How does a small, soluble protein get a grip on a patch of aromatic and aliphatic side chains, with charged groups and backbone polar atoms scattered among them? It has to cover the greasy surface closely without stranding those polar groups, and it has to keep its own fold. That was the problem posed by a largely helical site on a cysteine peptidase family C39 domain-containing protein from Thalassolituus.

The target sequence: MKWIYSLLLVVSMTVMTASADNAELESSGCAHMLATLLNERVGQTLTEADAFWLLLLNGDVQKIAESNGFSLMDIRLAAKAVGVEARAYRSDDLLLDLAERTRVQNDGPYLLLQDRTDGADRFMLYDGEEEGYVWLRDPFAGKVRVPASEFNGLFVPYVVIIEEQSPGFSGL

The starting design, a minibinder of 63 residues: MASELTLKEIAKLIAKVKELFSKNEDYTFDEEVEVAENVIKLADDSPEDYTFYLEDGTLKVEK

Modelled complex:
């Protein structure tokens, strides 16, 4: 029988050559924004690394590998793993619909996906609209703003919203 | 976590790890993360060149 039972320890090899401390786990900011969203909305204490592993361990890892990116389904599955229902909603007018949701429900922030022209996706949080600007959180730059007139064209027509309700409370 | 691997490469490694977890369902999330992180640290070539398995809670690898 071979050495398949010996241990491996080859861990030292990675440590010796892993001098590149890339603070960015992945370029889309999905894990960062998901951790932020869950921590703020439902009081989780997730690190970005925790959310990264939630996405990979619960998501469609074959599709993640094929697309080199996370999907809205991966986000829903990661949230479900910590007992949180997250749902993706389609909107033909994100600016109007999110302003109304903020006014009526006040259940933000909301998770958005930016379809970048260079093919790299970027996840961001919607924090509201004020004085002709939409306020966002960029996973790398932090708090940023865009003119409201430009907002709809920057994002795919979907938004992820955290629903905190247990199944028994939504009956009205 | 510090890694030179791309998301695609990490996802391929994790696909192999998830096969291990499906054969043994006693792991907590923290234990799964520990195994996953060790897999990433052990990978220094193409993710497709490694076979991973668990023996008594210890990660083993065969190239």
């Amino acid at each position: 029988m071979k050495w398949i039972y010996s241990l491996l320890l080859v861990v030292s090899m990675t440590v010796m050559t892993a001098s590149a401390d890339n603070a960015e786990l992945e370029s889309s900011g999905c894990a960062h924004m998901l951790a932020t969203l869950l921590n703020e909305r439902v009081g989780q204490t997730l690190t970005e690394a925790d959310a990264f592993w939630l996405l990979l361990l619960n998501g469609d890892v074959q599709k993640i590998a094929e697309s080199n990116g996370f999907s809205l389904m991966d986000i829903r599955l990661a949230a479900k793993a910590v007992g949180v229902e997250a749902r993706a909603y389609r909107s033909d007018d994100l600016l109007l619909d999110l302003a109304e949701r903020t006014r009526v429900q006040n259940d933000g922030p909301y998770l958005l996906l930016q379809d970048r022209t260079d093919g790299a996706d970027r996840f961001m949080l919607y924090d509201g609209e004020e004085e002709g600007y939409v306020w966002l959180r960029d996973p790398f730059a932090g708090k940023v703003r865009v003119p409201a007139s430009e907002f709809n064209g920057l994002f795919v027509p979907y938004v992820v919203i955290i629903e905190e309700q247990s199944p028994g409370f939504s009956g009205l | 976590m510090a890694s030179e691997l791309t998301l695609k490469e990490i996802a391929k490694l994790i696909a192999k790890v998830k096969e291990l977890f499906s054969k043994n369902e006693d792991y907590t999330f923290d234990e799964e993360v520990e195994v996953a992180e060790n897999v990433i640290k052990l990978a220094d070539d193409s993710p497709e060149d490694y076979t991973f398995y668990l023996e008594d809670g210890t990660l083993k690898v065969e190239k």

Nothing here was measured: the structures were computer models, and the effects on binding were predictions drawn from them.

The starting binder faced the target with two helices. The first ran past target F52, V61, I64 and A65, and the second lay against target W53 and L57. In each round a script mutated the best design so far, which I'll call the parent. Mutations always refer to the binder.

## Round 1: A11→S

The A11→S variant was compared with the parent, and its predicted binding was far worse. A11, on the first helix, had nestled against target I64 and A65. With serine, no reliable bound arrangement emerged. A hydroxyl would plausibly be costly there, giving up water with little in return.

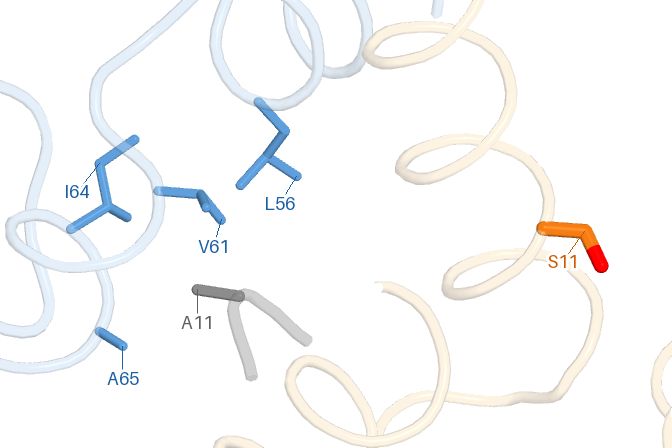
A11→S on the parent's pose near target V61, I64 and A65, with the old side chain gray, the new one orange and target residues blue. Only one of the repeated predictions is pictured each time, with dashes for its possible hydrogen bonds; the text follows the consensus of the predictions, so the two can differ.

## Round 2: A11→I, A36→L, E55→R

With A11→I, A36→L and E55→R, the predicted outcome was a much looser binder. Its placement became uncertain. A11 had touched target I64 and A65, and A36 had touched target W53, while E55 sat on a strand without lasting contact. Branched side chains may have crowded spaces suited to a methyl group, but I can't blame any one mutation.

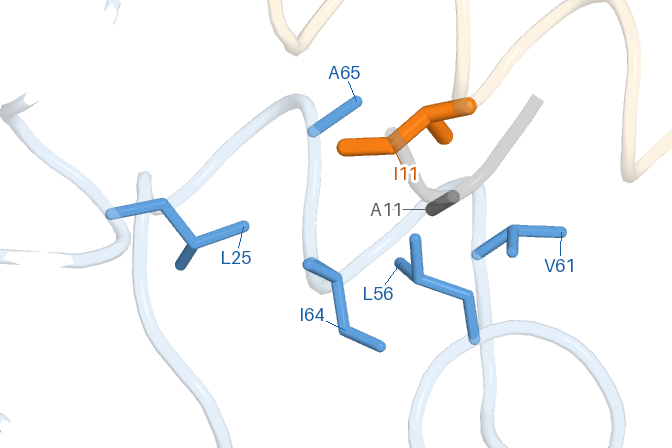
A11→I with target L25, L56, V61, I64 and A65.

## Round 3: P47→G

So here was the story with P47→G: it was predicted to bind far worse. P47 lay in a loop with no regular target contact, so contacts don't explain why the variant lacked a dependable pose. Swapping rigid proline for flexible glycine may have loosened the fold.

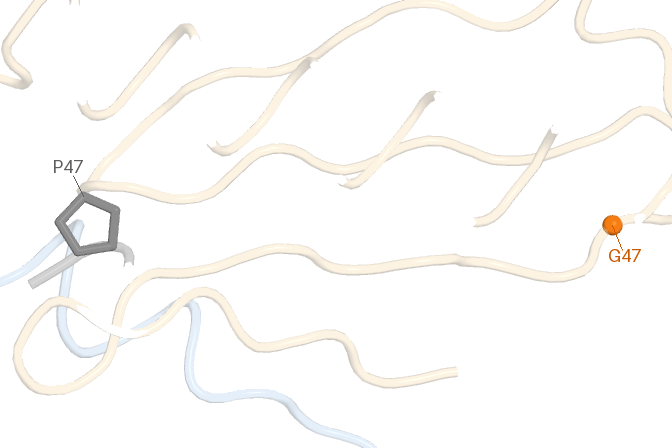
P47→G on the parent's pose, with no target residue close enough to draw.

## Round 4: I14→M, F29→Y, L59→N

What I14→M, F29→Y and L59→N did, basically, was cut predicted binding sharply. No convincing complex was found. I14 had rested on target W53 and V61, and F29 on target W53, L54 and L57. Tyrosine might have pushed a hydroxyl into that greasy patch, or asparagine might have unsettled the binder's second strand, away from the interface. This round couldn't separate the causes.

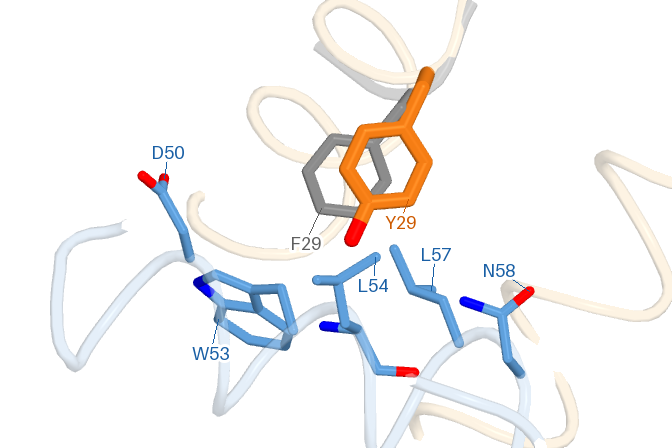
F29→Y on the parent's pose, with target D50, W53, L54, L57 and N58.

## Round 5: K41→N

Set against the parent, K41→N was judged equivalent in predicted binding. The pose moved, but neither lysine nor asparagine at this second-helix position kept hold of the target. The parent stayed.

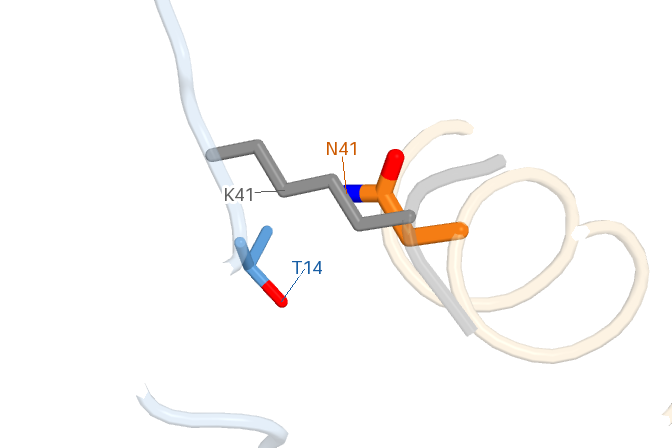
K41→N with target T14.

## Round 6: A36→N

For A36→N, the forecast was a binder far looser than the parent. Alanine had sat against target W53, and asparagine left the docking unresolved. Here the mutation stood alone. Together with the leucine in round 2, it suggested little room beside that ring, although asparagine is also polar and a poor helix former.

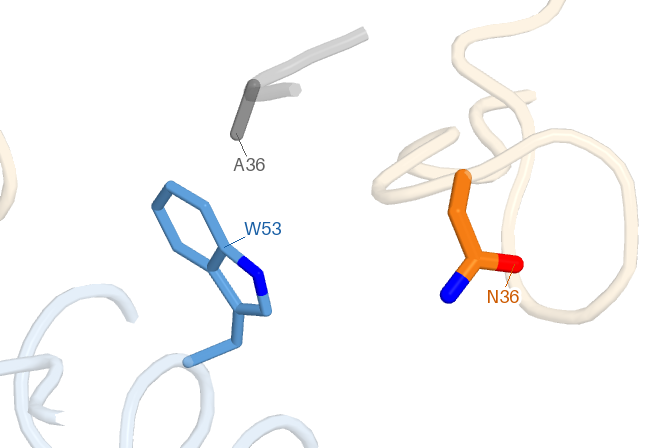
A36→N on the parent's pose, beside target W53.

## Round 7: Y53→L

Here was the deal with Y53→L: it was expected to bind about the same. This was the binder's own position 53, on its first strand, and neither side chain engaged the target consistently. The pose shifted, and the mutation wasn't kept.

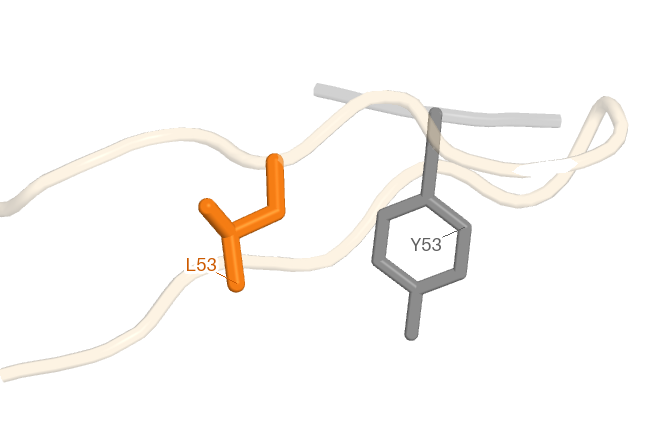
Y53→L, with no target residue close enough to draw.

## Round 8: A15→E

A15→E essentially left predicted binding as it was. Alanine had touched target V61. In a shifted pose, glutamate kept that contact and also reached target Q62, making a hydrogen bond. Why no gain? Perhaps an exposed hydrogen bond merely replaced bonds to water. The parent was retained.

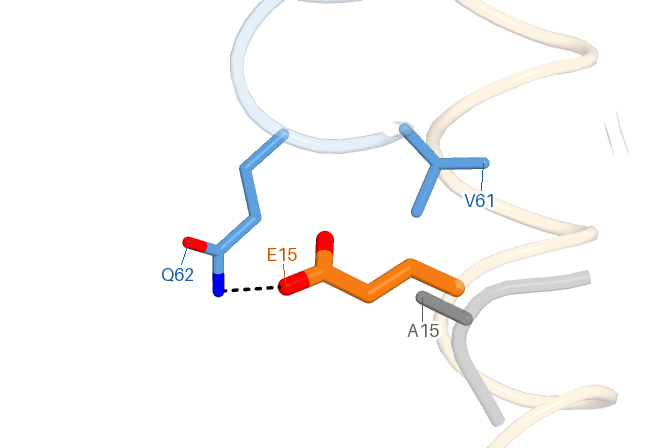
A15→E with target V61 and Q62.

## Round 9: M1→F

The M1→F variant was weighed against the parent, and its computed binding came out far worse. The terminal methionine had lain across target L25, F52 and W53, whereas the variant had no trustworthy pose. In this parent's arrangement, a rigid ring may have fitted less easily than a flexible chain.

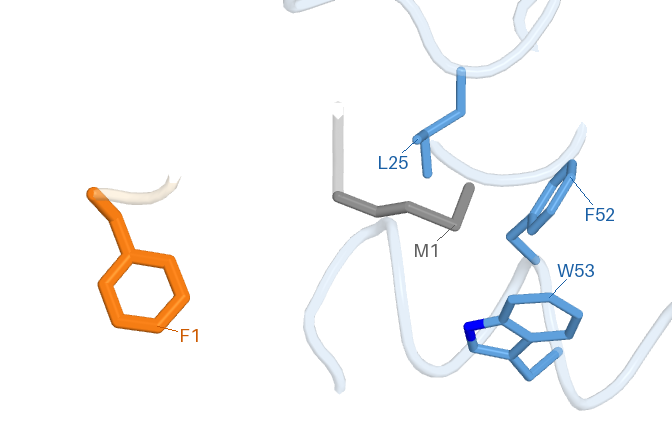
M1→F on the parent's pose, with target L25, F52 and W53.

## Round 10: F21→I, F29→Q, L59→E

The prediction for F21→I, F29→Q and L59→E was much weaker binding. The model couldn't place this binder with confidence. F21 had only grazed target L57, but F29 had covered target W53, L54 and L57, a job poorly suited to glutamine. As in round 4, though, L59 turned polar at the same time, so the importance of F29 remained an inference.

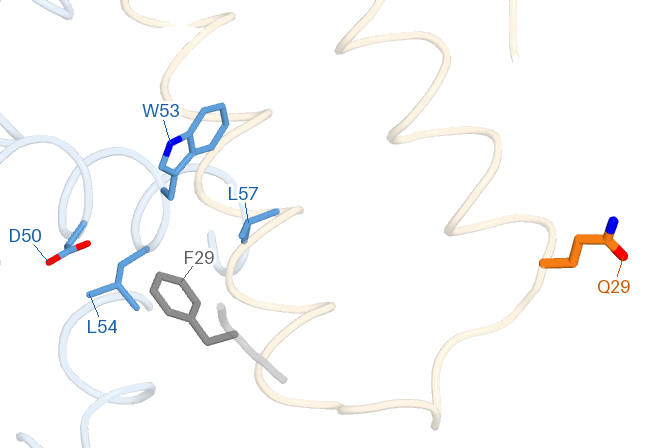
F29→Q on the parent's pose, with target D50, W53, L54 and L57.

## Round 11: L7→P

As for L7→P, it was predicted to bind far worse. Leucine had fitted against target F52, I64, G69 and F70, and with proline no credible pose remained. Proline lacks both leucine's reach and the backbone NH that helices use for hydrogen bonding, so packing and helix shape probably both suffered.

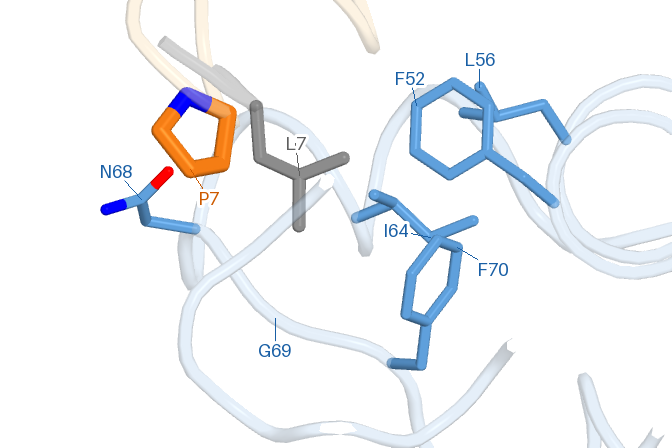
L7→P on the parent's pose, with target F52, I64, G69 and F70.

## Round 12: E32→Q

What E32→Q did was boost predicted binding, and it became the parent. Both side chains, on the second helix, merely brushed target L57. The pose shifted, and binder K8 stopped leaning on target N68. The contacts don't account for the gain, though shedding a negative charge beside a leucine, on an acidic target, may have helped.

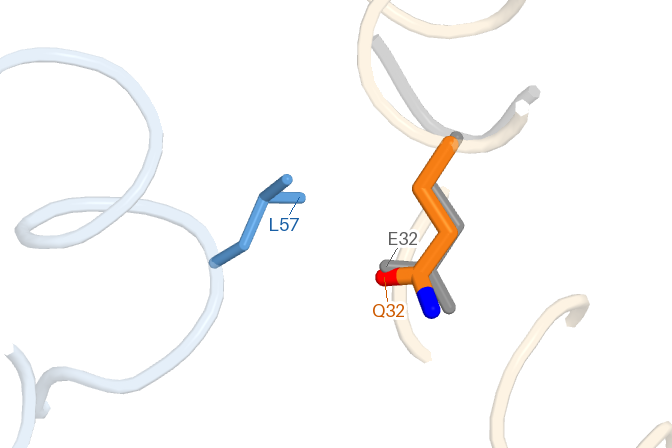
E32→Q beside target L57.

## Round 13: A2→K, I14→M, K18→Q

The variant with A2→K, I14→M and K18→Q was compared with the parent, and its predicted binding was better. All three were carried forward. I14 had by now been touching target W53 and L56; flexible methionine kept both and added L57 and V61. Q18 preserved lysine's hydrogen bonds to the backbone of target L56, L57 and G59, and its packing on L57 and V61, without the charge. K2 lost alanine's faint touch on target N22.

The pose also shifted. Binder F29, Q32 and I40 picked up target D50, L57 and W53, respectively, while binder L7 left target N68 and G69, and binder A15 left target V61. Methionine's wider coverage is an attractive explanation, but it wasn't isolated. Evidently I14→M, also present in round 4, wasn't harmful in every setting.

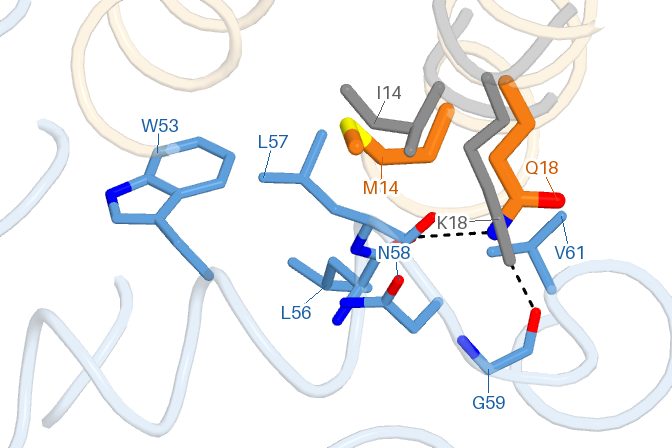
K18→Q and I14→M with target W53, L56, L57, G59 and V61.

## Round 14: E31→D

With E31→D, the binder was predicted to be looser than the parent, which stayed. Neither residue held a target contact, but binder M14 lost target L57. Aspartate favors helices less than glutamate does, so a disturbance of the second helix was one possible cause.

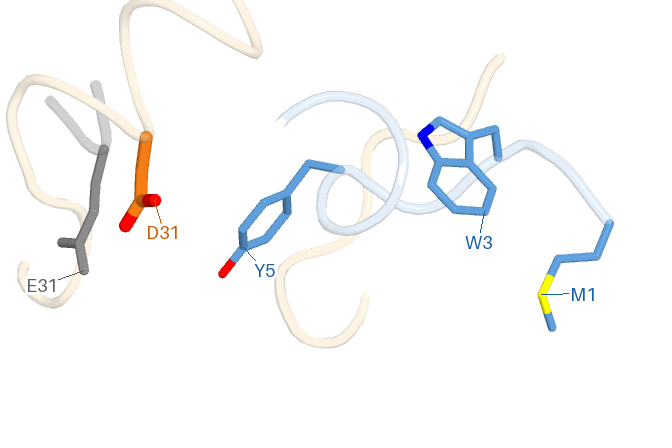
E31→D with target M1, W3 and Y5.

## Round 15: M1→F

So here was M1→F on the current parent: it was expected to bind about the same, and wasn't kept. Methionine had no stable contact in this parent, while phenylalanine reached target L25 and W53. Binder K8 gained a hydrogen bond to the backbone of target A65, but binder L7 lost target F52, so the changes may have cancelled. Compare round 9: the same mutation fared very differently once the surrounding sequence and pose had changed.

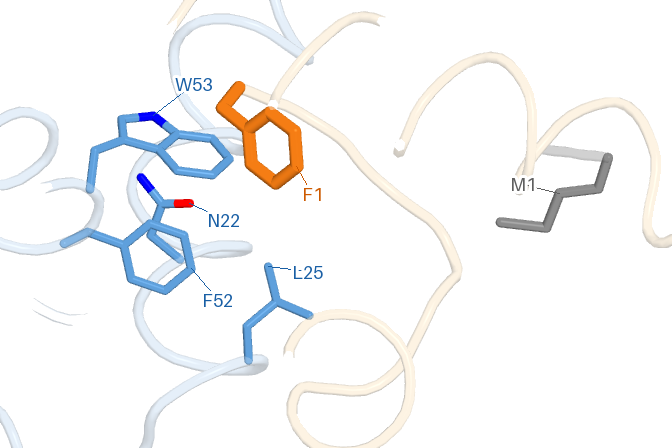
M1→F with target N22, L25, F52 and W53.

## Round 16: S3→T

The effect of S3→T was to strengthen predicted binding, making it the new parent. Serine, in the opening loop, had made no lasting contact. Threonine settled against target L25, and binder K8 gained the hydrogen bond to the backbone of target A65. The extra methyl group plausibly gave the loop a small hydrophobic foothold.

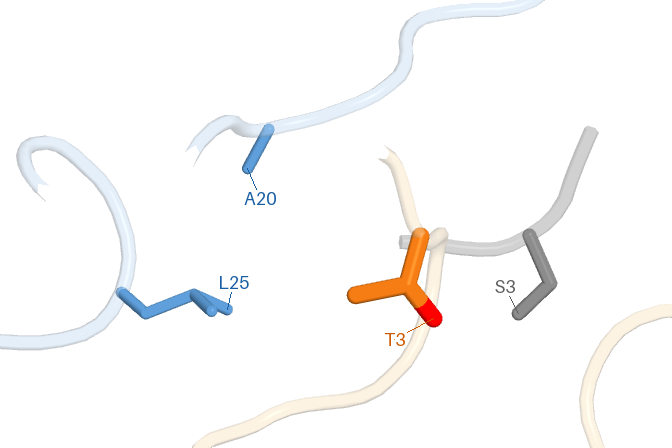
S3→T with target A20 and L25.

## Round 17: F21→L, E37→Q, E62→V

Measured by the same predictions, the variant with F21→L, E37→Q and E62→V was equivalent to the parent in binding. L21 just reached target L57, Q37 lay on target W53 as glutamate had, and position 62 stayed out of contact. The pose moved, and binder M14 lost target W53. The charge at 37 seemed dispensable in this combination, but none of the three was kept.

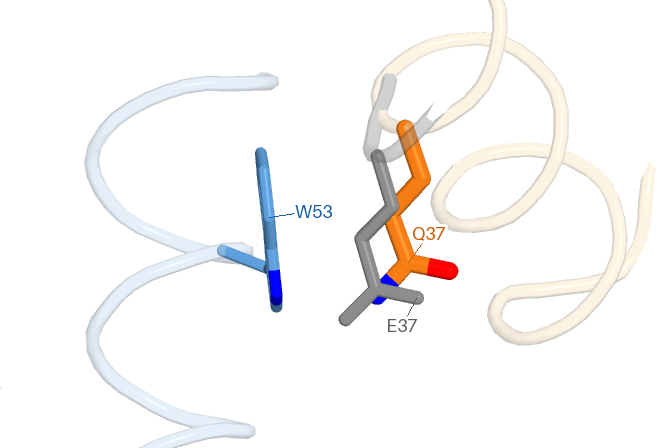
E37→Q beside target W53.

## Round 18: K8→R

For K8→R, predicted binding was on par with the parent. Lysine had packed on target A65, bonded to its backbone, and shared a backbone hydrogen bond with target N68. Arginine kept all that, adding a bond to the backbone of target E66 and packing on N68. Binder K60 also met target I4. These additions may have been too exposed to matter, and lysine stayed.

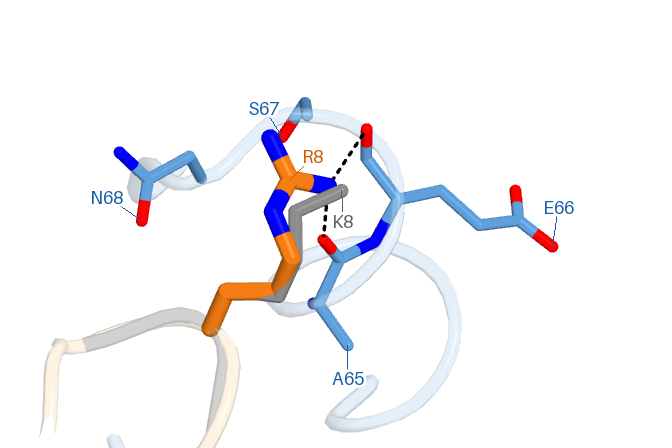
K8→R with target A65, E66, S67 and N68.

## Round 19: M14→A, D44→E, D56→N

And the story with M14→A, D44→E and D56→N was that the variant was predicted to bind worse. Methionine had spanned target W53, L56, L57 and V61, whereas alanine reached only L56. Positions 44 and 56 of the binder stayed off the interface. In the shifted pose, binder I10 and V17 found target F52 and L57, but binder K8 lost its bond to target A65 and binder Q32 slipped off target L57. Lost hydrophobic coverage was the likeliest cause, though it wasn't tested alone.

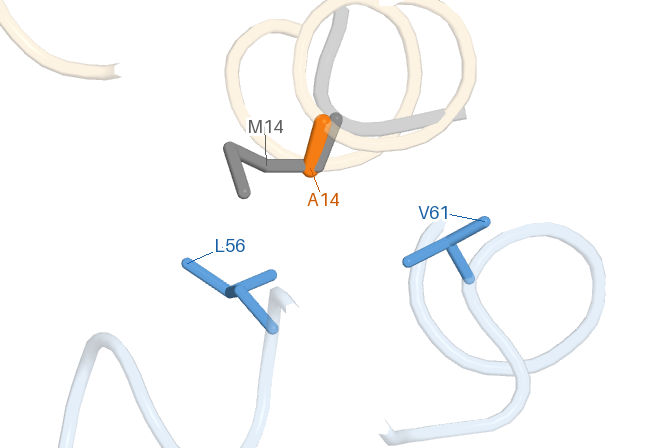
M14→A with target L56 and V61.

## What this target wants

The best design came from round 16 and carried A2→K, S3→T, I14→M, K18→Q and E32→Q. Its modelled interface was a confident one, and its predicted binding was far better than the start's.

The final sequence: MKTELTLKEIAKLMAKVQELFSKNEDYTFDEQVEVAENVIKLADDSPEDYTFYLEDGTLKVEK

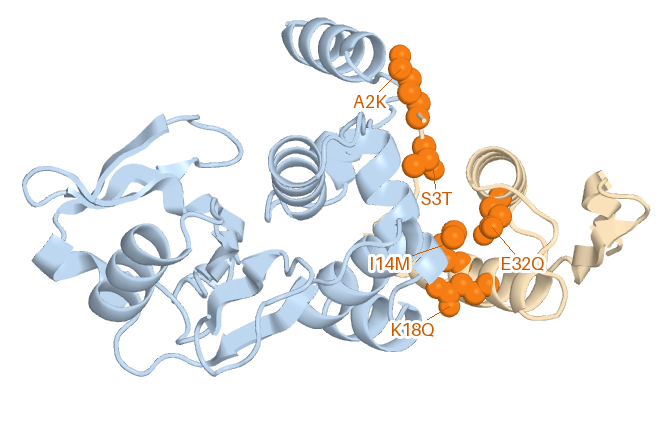
The final complex, with the target pale blue, the binder pale orange and side chains that differ from the start as orange spheres.

The predictions favored close hydrophobic coverage of target W53 and its neighbors. Binder M1, M14, F29, V33, A36, E37 and I40 all met that tryptophan. Position 14 appeared to suit a long, flexible nonpolar side chain, and position 29 a phenylalanine, although both were only ever changed alongside other mutations. Binder L7 covered target F52, I64 and F70, and alanine was the favored residue at the close-fitting positions 11 and 36.

Around that core, the models favored a threonine at 3 against target L25, a neutral glutamine at 32 beside target L57, and hydrogen-bond donors facing the target's backbone: lysine or arginine at 8, and glutamine or lysine at 18. Extra hydrogen bonds alone brought no predicted gain.

They disfavored polar residues at 11 and 36, and possibly bulky ones, as well as proline at 7 and, by inference, a short side chain at 14. Even away from the interface, the predictions argued against changes likely to loosen the binder's fold, such as glycine at 47 or aspartate at 31.